User: An arginine on the ribonuclease VapC from Rhodospirillales meets both chains of this antibody Fv, one at its backbone and the other at its side chain. How do mutations around this site affect binding?

The target sequence: MSVVIDASVTLAWLFPEEKDDAIDTLWDRIITEGAVAPALWSLEVTNALLMAERRRRVTADEVAGFISQLGRVDVTLVAPPLPADTHLIVMLARAHRLTIYDAAYLALAHSRDLPLASLDAELIAAAKAIRVPVLPA

The starting design: VH: EVKLEESGGGLVQPGRSMKLSCVASGFEFSNYYMNWVRQSPEKGLEWIAQIKPKSLSYETYYSDSVKGRFTISRDDSKSSVYLQMKNLRSEDMGIYYCTWNNRGSTNWGQGTSVTVSS VL: DVVMTQTPLSLPVSLGDQASISCRSSQSLLEDDGNSRLHWYLQKPGQSPKLLIHRVSNRASGVPDRFSGSGSGTDFTLKISRVEAEDLGVYFCSQRGNIPITFGGGTKLELK

The predicted pose of the binder on its target:
Amino acid sequence: MSVVIDASVTLAWLFPEEKDDAIDTLWDRIITEGAVAPALWSLEVTNALLMAERRRRVTADEVAGFISQLGRVDVTLVAPPLPADTHLIVMLARAHRLTIYDAAYLALAHSRDLPLASLDAELIAAAKAIRVPVLPA
Amino acid sequence: EVKLEESGGGLVQPGRSMKLSCVASGFEFSNYYMNWVRQSPEKGLEWIAQIKPKSLSYETYYSDSVKGRFTISRDDSKSSVYLQMKNLRSEDMGIYYCTWNNRGSTNWGQGTSVTVSS
Amino acid sequence: DVVMTQTPLSLPVSLGDQASISCRSSQSLLEDDGNSRLHWYLQKPGQSPKLLIHRVSNRASGVPDRFSGSGSGTDFTLKISRVEAEDLGVYFCSQRGNIPITFGGGTKLELK
């Protein structure tokens, strides 16, 4: 069964110094079974890679390599809802003091009855509050 | 259990060369960055160099204080990282540590002492 | 380069006291993934540094819960709720989000 992924858990997998056994185990599952994410995920991850380059942690060639690595994972991107269909996202953002962008991840996990894979503390807390399973546990 | 053991330090005259070694165990060495950090009374803890794993083309990074004089390298078959230090100066004196980290852990070796004295 | 400034340089305490150590960075450490790669180490006499706190507030394995970290942006704090003899030594903060990796100058926690 698929999982919803965000940028935090994706970057922890890509950067060797950011991962551990739990992240490796989760991504073995994701590579095999695929994942789901809001369409904004691709821009968030790519921007974070560019910022890491600007911080001198990686080179431009390494960024290209990470993007190629991500391109081999089966991630189903979900288009943003029409404005009239944003009620859940807005409700979650207000209730848990999330940005609309973070709330989109949680809303997707909730509406599809999927676990959320994240390392973002505020997003994890919100997911637990509405009983969305969080990975890694 | 992660273990890091540095060696190769000692007394060296200014302008001479020295090579430090660090042997690692307890983790998948070939998958991780490795760093050298030195400690001196004058400058405290100072990061020196980093080497990326093979998956990142063994890319290397250096502090400005050692760039052009020091070379970091690794041998994945021996789980070892090295620091070749050339044209040593008195300001290079200190204890040199190799370090490893993942998301929730950082390990430092015991350190090897480098004394630069005429 | 990101400059890390620690205060105080020396912190005399009695056992059982609460202790608080400040670390300030010359630029924001908050990254686009919501993380700040700010870490705390303890170096006991004659030993190498050991990790206490990673990414601002996460205790490393085996670190007692009397240690806590907090902060955001450029201002970070390490607190010890009740100082024990084993807590004495020099505390360092460090950032790893930018190359070069940089360290604070250290805070010596010592008995009065």
């Amino acid at each position: 069964m698929s999982v919803v992924i965000d940028a935090s858990v994706t970057l922890a997998w890509l950067f060797p110094e950011e991962k551990d056994d739990a992240i490796d185990t989760l991504w073995d599952r994701i590579i095999t079974e695929g994942a789901v994410a809001p369409a904004l995920w691709s821009l968030e991850v790519t921007n974070a890679l560019l910022m890491a380059e600007r911080r001198r942690r990686v080179t431009a060639d390494e960024v290209a390599g990470f993007i190629s690595q991500l391109g081999r994972v089966d991630v189903t991107l979900v288009a943003p809802p029409l404005p009239a269909d944003t009620h859940l996202i807005v409700m979650l953002a207000r209730a848990h003091r999330l940005t609309i962008y973070d709330a989109a991840y949680l809303a997707l996990a909730h509406s599809r009855d999927l676990p959320l894979a994240s390392l973002d503390a505020e997003l994890i807390a919100a997911a637990k509050a509405i009983r969305v399973p969080v990975l890694p546990a | 259990e992660v273990k890091l053991e540095e060696s190769g330090g000692g007394l060296v005259q200014p302008g001479r060369s020295m090579k430090l070694s660090c042997v690692a165990s307890g983790f998948e060495f070939s998958n991780y960055y490795m760093n050298w950090v030195r400690q001196s009374p004058e400058k405290g803890l100072e990061w020196i160099a980093q080497i990326k794993p093979k998956s990142l083309s063994y890319e290397t990074y250096y502090s400005d204080s050692v760039k052009g004089r020091f070379t970091i390298s690794r041998d994945d078959s021996k789980s070892s990282v090295y620091l070749q230090m050339k044209n040593l100066r008195s300001e290079d004196m200190g204890i040199y540590y190799c370090t490893w980290n993942n998301r929730g852990s950082t390990n430092w070796g015991q350190g090897t002492s480098v004394t630069v004295s005429s | 380069d990101v400059v890390m400034t620690q205060t105080p340089l020396s912190l005399p305490v009695s056992l059982g006291d609460q202790a608080s150590i400040s670390c300030r960075s010359s630029q924001s450490l908050l990254e686009d993934d919501g993380n700040s790669r700010l870490h705390w180490y303890l170096q006991k006499p004659g030993q190498s540094p050991k990790l206490l706190i990673h990414r601002v507030s996460n205790r490393a394995s085996g670190v007692p819960d009397r240690f806590s970290g907090s902060g955001s942006g450029t201002d970070f704090t390490l607190k010890i709720s009740r100082v024990e003899a084993e807590d004495l030594g020099v505390y360092f903060c460090s950032q790893r989000g930018n190359i070069p990796i940089t360290f604070g100058g250290g805070t010596k926690l010592e008995l009065k």

Reply: Every structure and outcome here is an unverified model prediction, not a measurement. That arginine is R57. Binder residues carry HC (heavy chain) or LC (light chain), numbered sequentially along each chain; unlabelled residues are the target's. Each step is compared with the baseline, the best design so far.

User: Suppose someone swaps N to D at LC position 98, in CDR-L3. Would that be an upgrade?

Reply: No, the prediction is more of a wash. Both side chains rest against R55, and the aspartate's added salt bridge brings no clear gain.

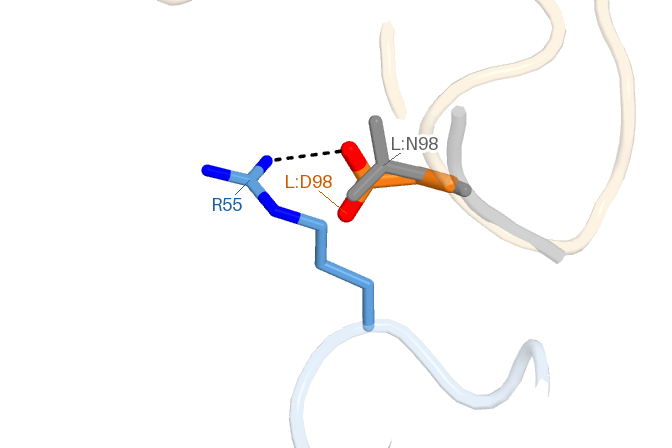
LC N98D beside R55, with the old side chain gray, the new one orange and the target blue. Only one of the repeated predictions is pictured each time, with dashes for its possible hydrogen bonds; the text follows the consensus of the predictions, so the two can differ.

User: Could K to E at HC position 52, in CDR-H2, give a tighter hold?

Reply: No, a far looser hold is predicted. The lysine hydrogen-bonds to the R57 backbone and pairs with E62. Glutamate leaves no reliable pose, plausibly because it loses that bond and repels E62.

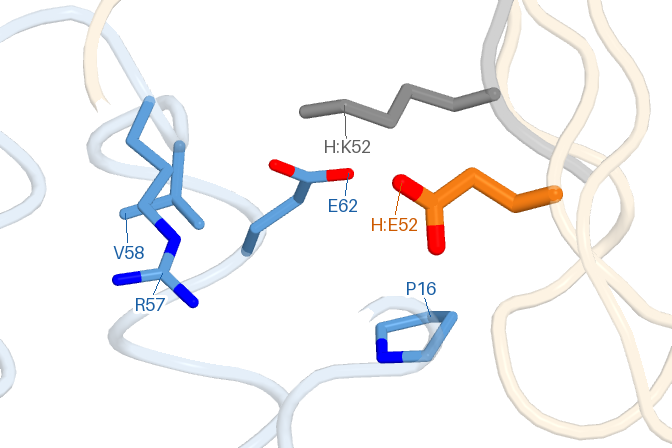
HC K52E with P16, R57, V58 and E62.

User: Is the variant with I to M at LC position 99 a poorer binder?

Reply: No, it is predicted to bind better and becomes the baseline. Both residues bond backbone to backbone with R55 and lie against R56 and R57. The contacts don't explain the gain, though flexible methionine may fit more comfortably.

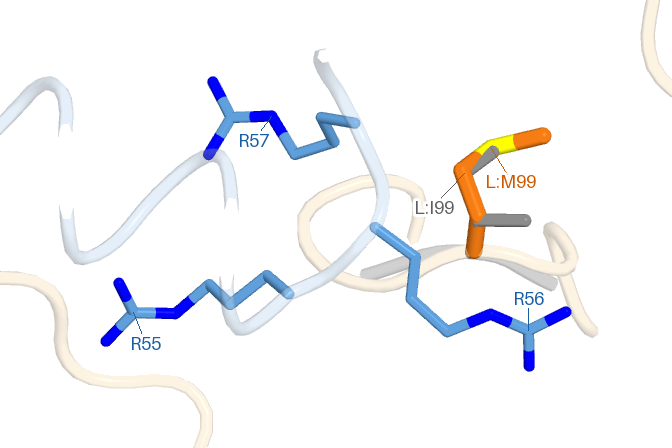
LC I99M with R55, R56 and R57.

User: What does N to D at HC position 31, in CDR-H1, do to binding?

Reply: Nothing notable; predicted binding holds steady. Either residue only grazes P16.

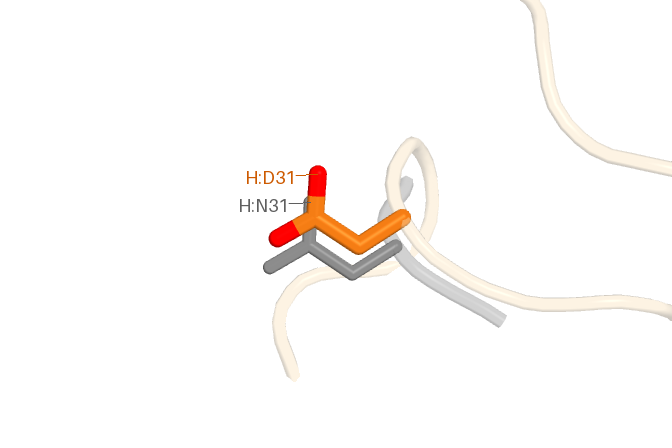
HC N31D, with no target residue close enough to draw.

User: Would Y to H at HC position 32, with R to Y at HC position 103, be an upgrade?

Reply: No, a large predicted downgrade. The CDR-H3 arginine bonds backbone to backbone with E17 and K19 and forms a salt bridge with E18. Tyrosine trades these for hydrogen bonds to the E18 and L119 backbones. The histidine gains a bond to the P16 backbone, but neither mutation can be judged alone.

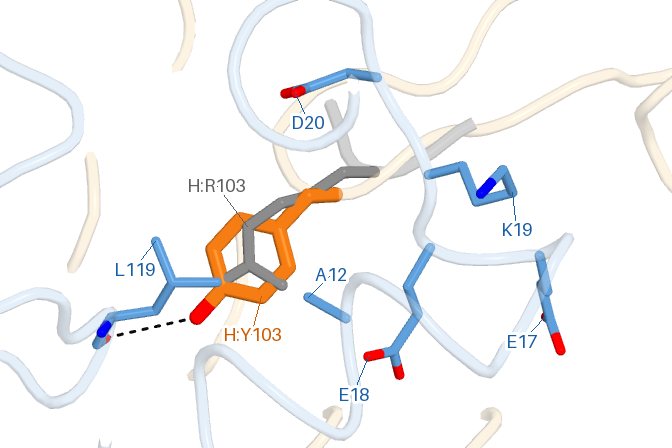
HC R103Y with E17, E18, K19, D20 and L119.

User: Could R to N at HC position 103, with R to K at LC position 37, tighten the hold?

Reply: No, the modelled hold is far looser. The lysine preserves the LC salt bridge to E18, while the short asparagine loses the HC one and both backbone bonds. That makes HC position 103 the likelier cause.

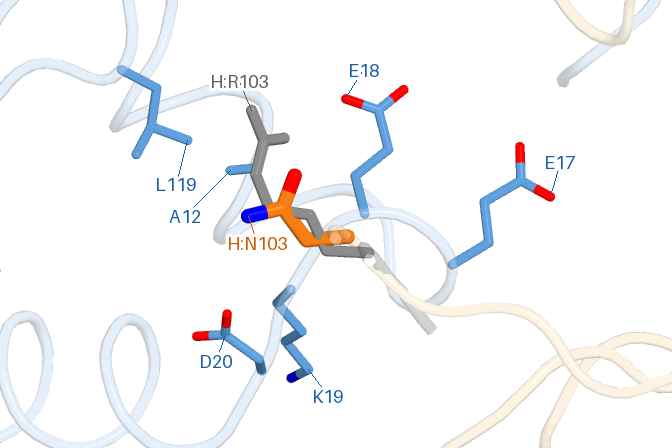
HC R103N with E17, E18, K19, D20 and L119.

User: Is the variant with N to Y at LC position 98 a poorer binder?

Reply: No, it is predicted to be equivalent and is not kept. The ring lies against R55 as asparagine does, and nearby LC E31 gains a salt bridge to R55.

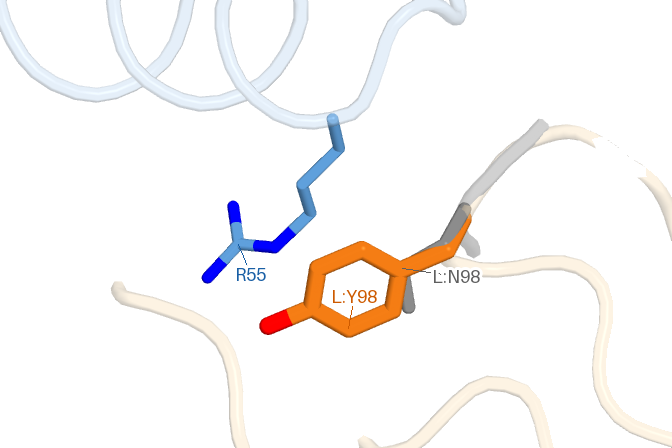
LC N98Y beside R55.

User: What does Y to D at HC position 32, with D to P at LC position 32, do?

Reply: It greatly weakens predicted binding, leaving no dependable pose. The HC tyrosine only brushes P16, while the LC aspartate hydrogen-bonds to N47. Proline may distort CDR-L1, or the new acid may clash with the acidic stretch after P16.

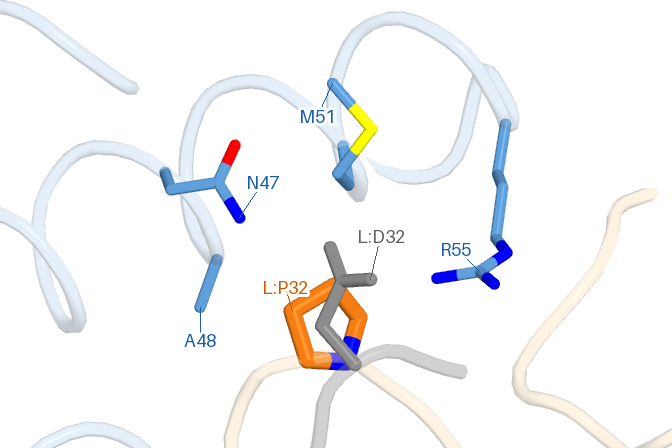
LC D32P with N47, A48, M51 and R55.

User: Suppose we take Y to M at HC position 33 and N to Y at HC position 101. An upgrade?

Reply: No, a wash in the model. Methionine keeps the old ring's contact with E17 but loses P16, and the new tyrosine packs against E17, which asparagine hardly reaches. HC K52 also loses its salt bridge to E62, so gains and losses may cancel.

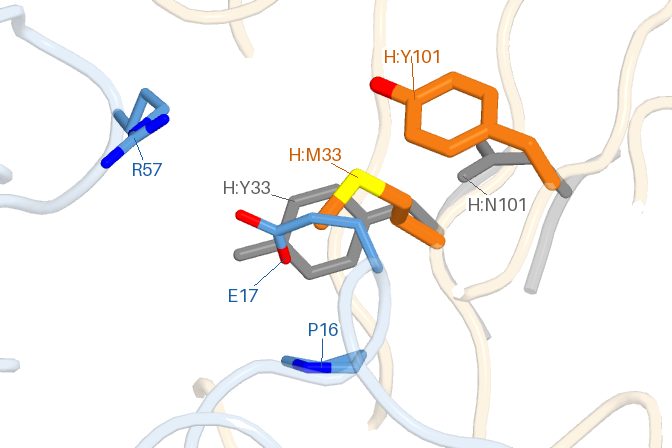
HC Y33M and HC N101Y with P16, E17 and R57.

User: Could D to Y at LC position 32, with N to Y at LC position 98, tighten the hold?

Reply: Yes, a tighter hold is predicted, and both enter the baseline. LC Y32 gives up the hydrogen bond to N47 to nestle against S8, L11 and A48, while LC Y98 stays on R55. Since LC Y98 alone changes little, the ring covering that largely nonpolar patch probably supplies the gain.

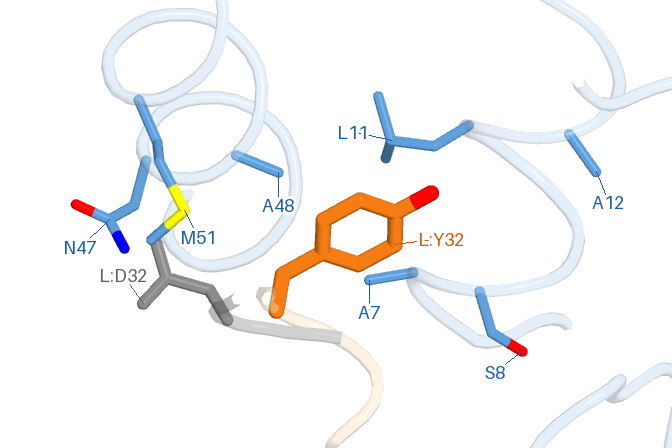
LC D32Y with S8, L11, N47 and A48.

User: Is the variant with R to N at LC position 37 a poorer binder?

Reply: Yes, it is predicted to be poorer. The arginine pairs with E18, whereas neutral asparagine scarcely reaches it. That bridge seems worth the arginine's closeness to the positive R57, even though LC R55 steps in to pair with E18.

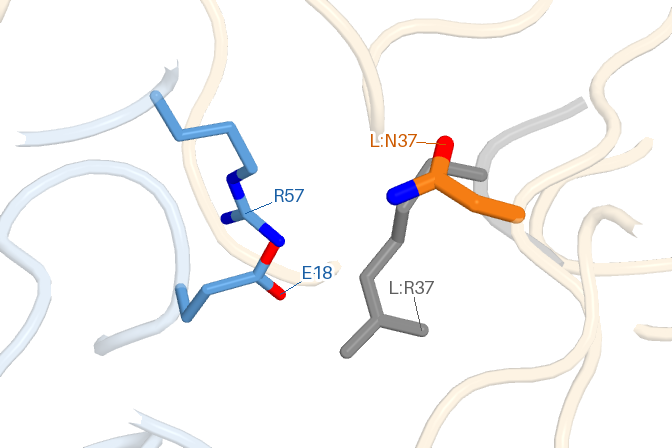
LC R37N with E18 and R57.

User: What does D to N at LC position 33, with Y to A at LC position 98, do?

Reply: It sharply weakens predicted binding. The aspartate skims S8 and D120, and asparagine finds no stable partner. Alanine still touches R55, but the pose shifts and LC E31 loses its salt bridge to R57. Either mutation could be responsible.

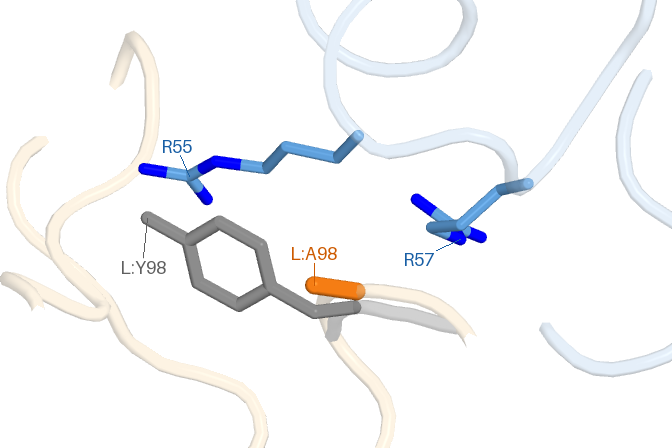
LC Y98A with R55 and R57.

User: Would Y to V at LC position 32 be an upgrade?

Reply: No, a predicted downgrade. Valine keeps A48 but loses S8 and L11, suggesting that this spot needs size as well as nonpolar character.

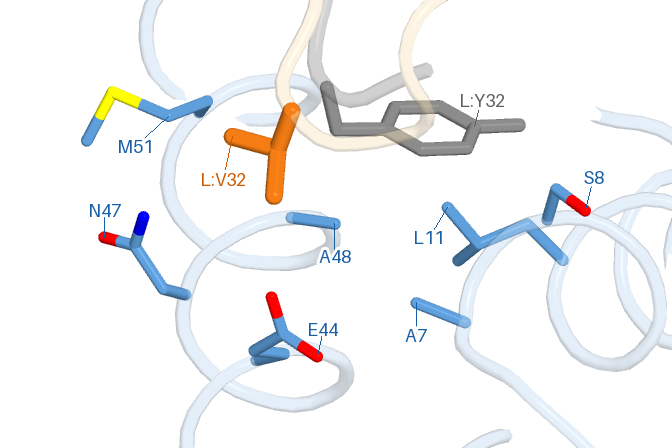
LC Y32V with S8, L11 and A48.

User: Could R to T at HC position 103, with E to I at LC position 31, tighten the hold?

Reply: No, the predicted hold is far looser, with no trustworthy pose. The arginine grips the stretch from E17 to K19, and the glutamate bridges R55 and R57. Neither replacement can form salt bridges, so both may contribute.

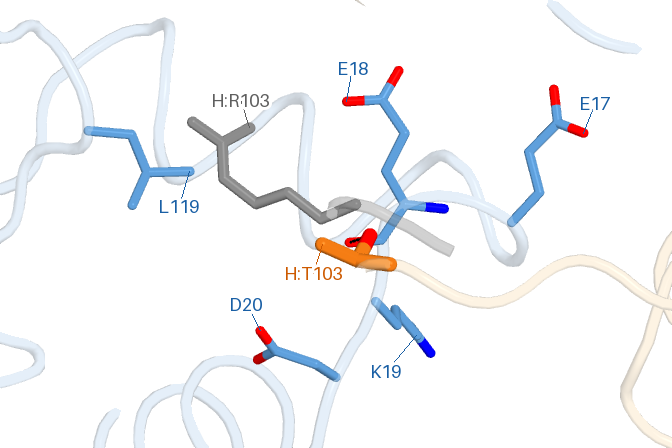
HC R103T with E17, E18, K19, D20 and L119.

User: Is the variant with L to G at HC position 56 and Y to R at LC position 32 a poorer binder?

Reply: Yes, far poorer in the model. The leucine sits against P16, E62 and F66, while glycine just grazes E62. The arginine abandons the tyrosine's patch and hardly meets N47. Losing both packing sites probably explains the drop.

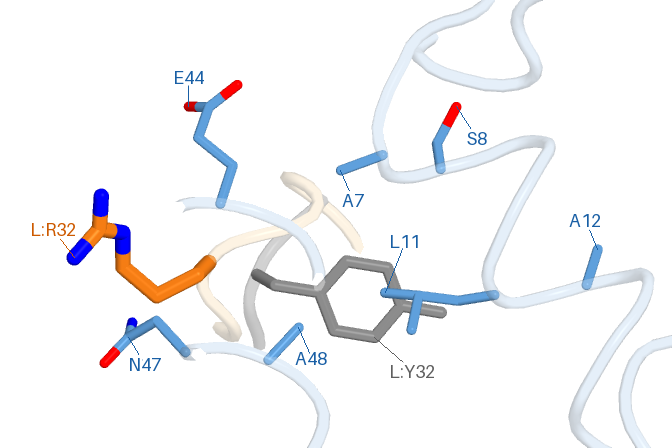
LC Y32R with S8, L11, N47 and A48.

User: What does N to K at HC position 101, with D to K at LC position 33, do?

Reply: It strengthens predicted binding, and both are kept. The old residues make only glancing contacts. HC K101 hydrogen-bonds to the E17 backbone, and LC K33 forms salt bridges with E44 and D102. Long, positive side chains plausibly suit these acidic surroundings, though the credit cannot be divided. Meanwhile, LC Y32 moves from L11 and A48 to E44 and N47, and HC R103 loses its bridge to E18.

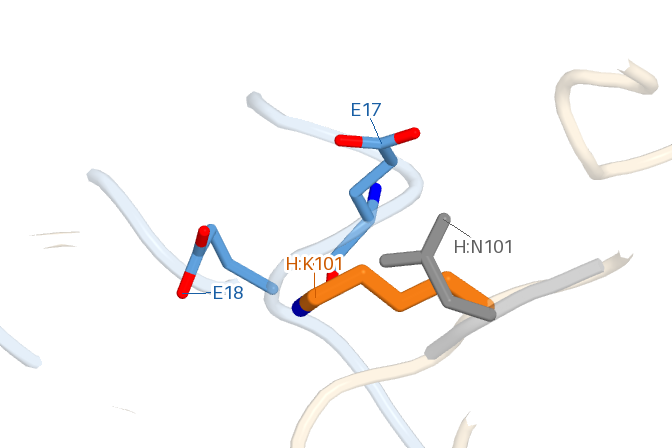
HC N101K with E17 and E18.

User: Which design comes out best, and what does this target want?

Reply: The best carries LC Y32, LC K33, LC Y98, LC M99 and HC K101. It has a confidently modelled interface and is predicted to bind far better than the start.

Its sequence: VH: EVKLEESGGGLVQPGRSMKLSCVASGFEFSNYYMNWVRQSPEKGLEWIAQIKPKSLSYETYYSDSVKGRFTISRDDSKSSVYLQMKNLRSEDMGIYYCTWKNRGSTNWGQGTSVTVSS VL: DVVMTQTPLSLPVSLGDQASISCRSSQSLLEYKGNSRLHWYLQKPGQSPKLLIHRVSNRASGVPDRFSGSGSGTDFTLKISRVEAEDLGVYFCSQRGYMPITFGGGTKLELK

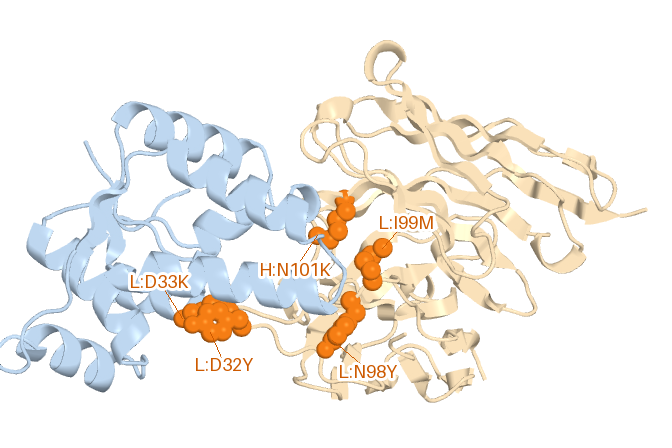
The final complex, target pale blue and binder pale orange, with changed side chains as orange spheres.

The predictions favor positive side chains facing the target's acids: HC K52 at E62, LC R37 at E18 and, as a pair, HC K101 at E17 and LC K33 at E44 and D102. They also favor keeping HC R103 along E17 to D20 and the acidic LC E31 facing R55 and R57, though these are changed only alongside other mutations.

For packing, they favor an aromatic ring at LC position 32, methionine at LC position 99 and probably leucine at HC position 56. LC position 98 accepts asparagine, aspartate or tyrosine. Avoid an acid at HC position 52, short side chains at LC position 37 or HC position 103, and trading the LC Y32 ring for a smaller residue.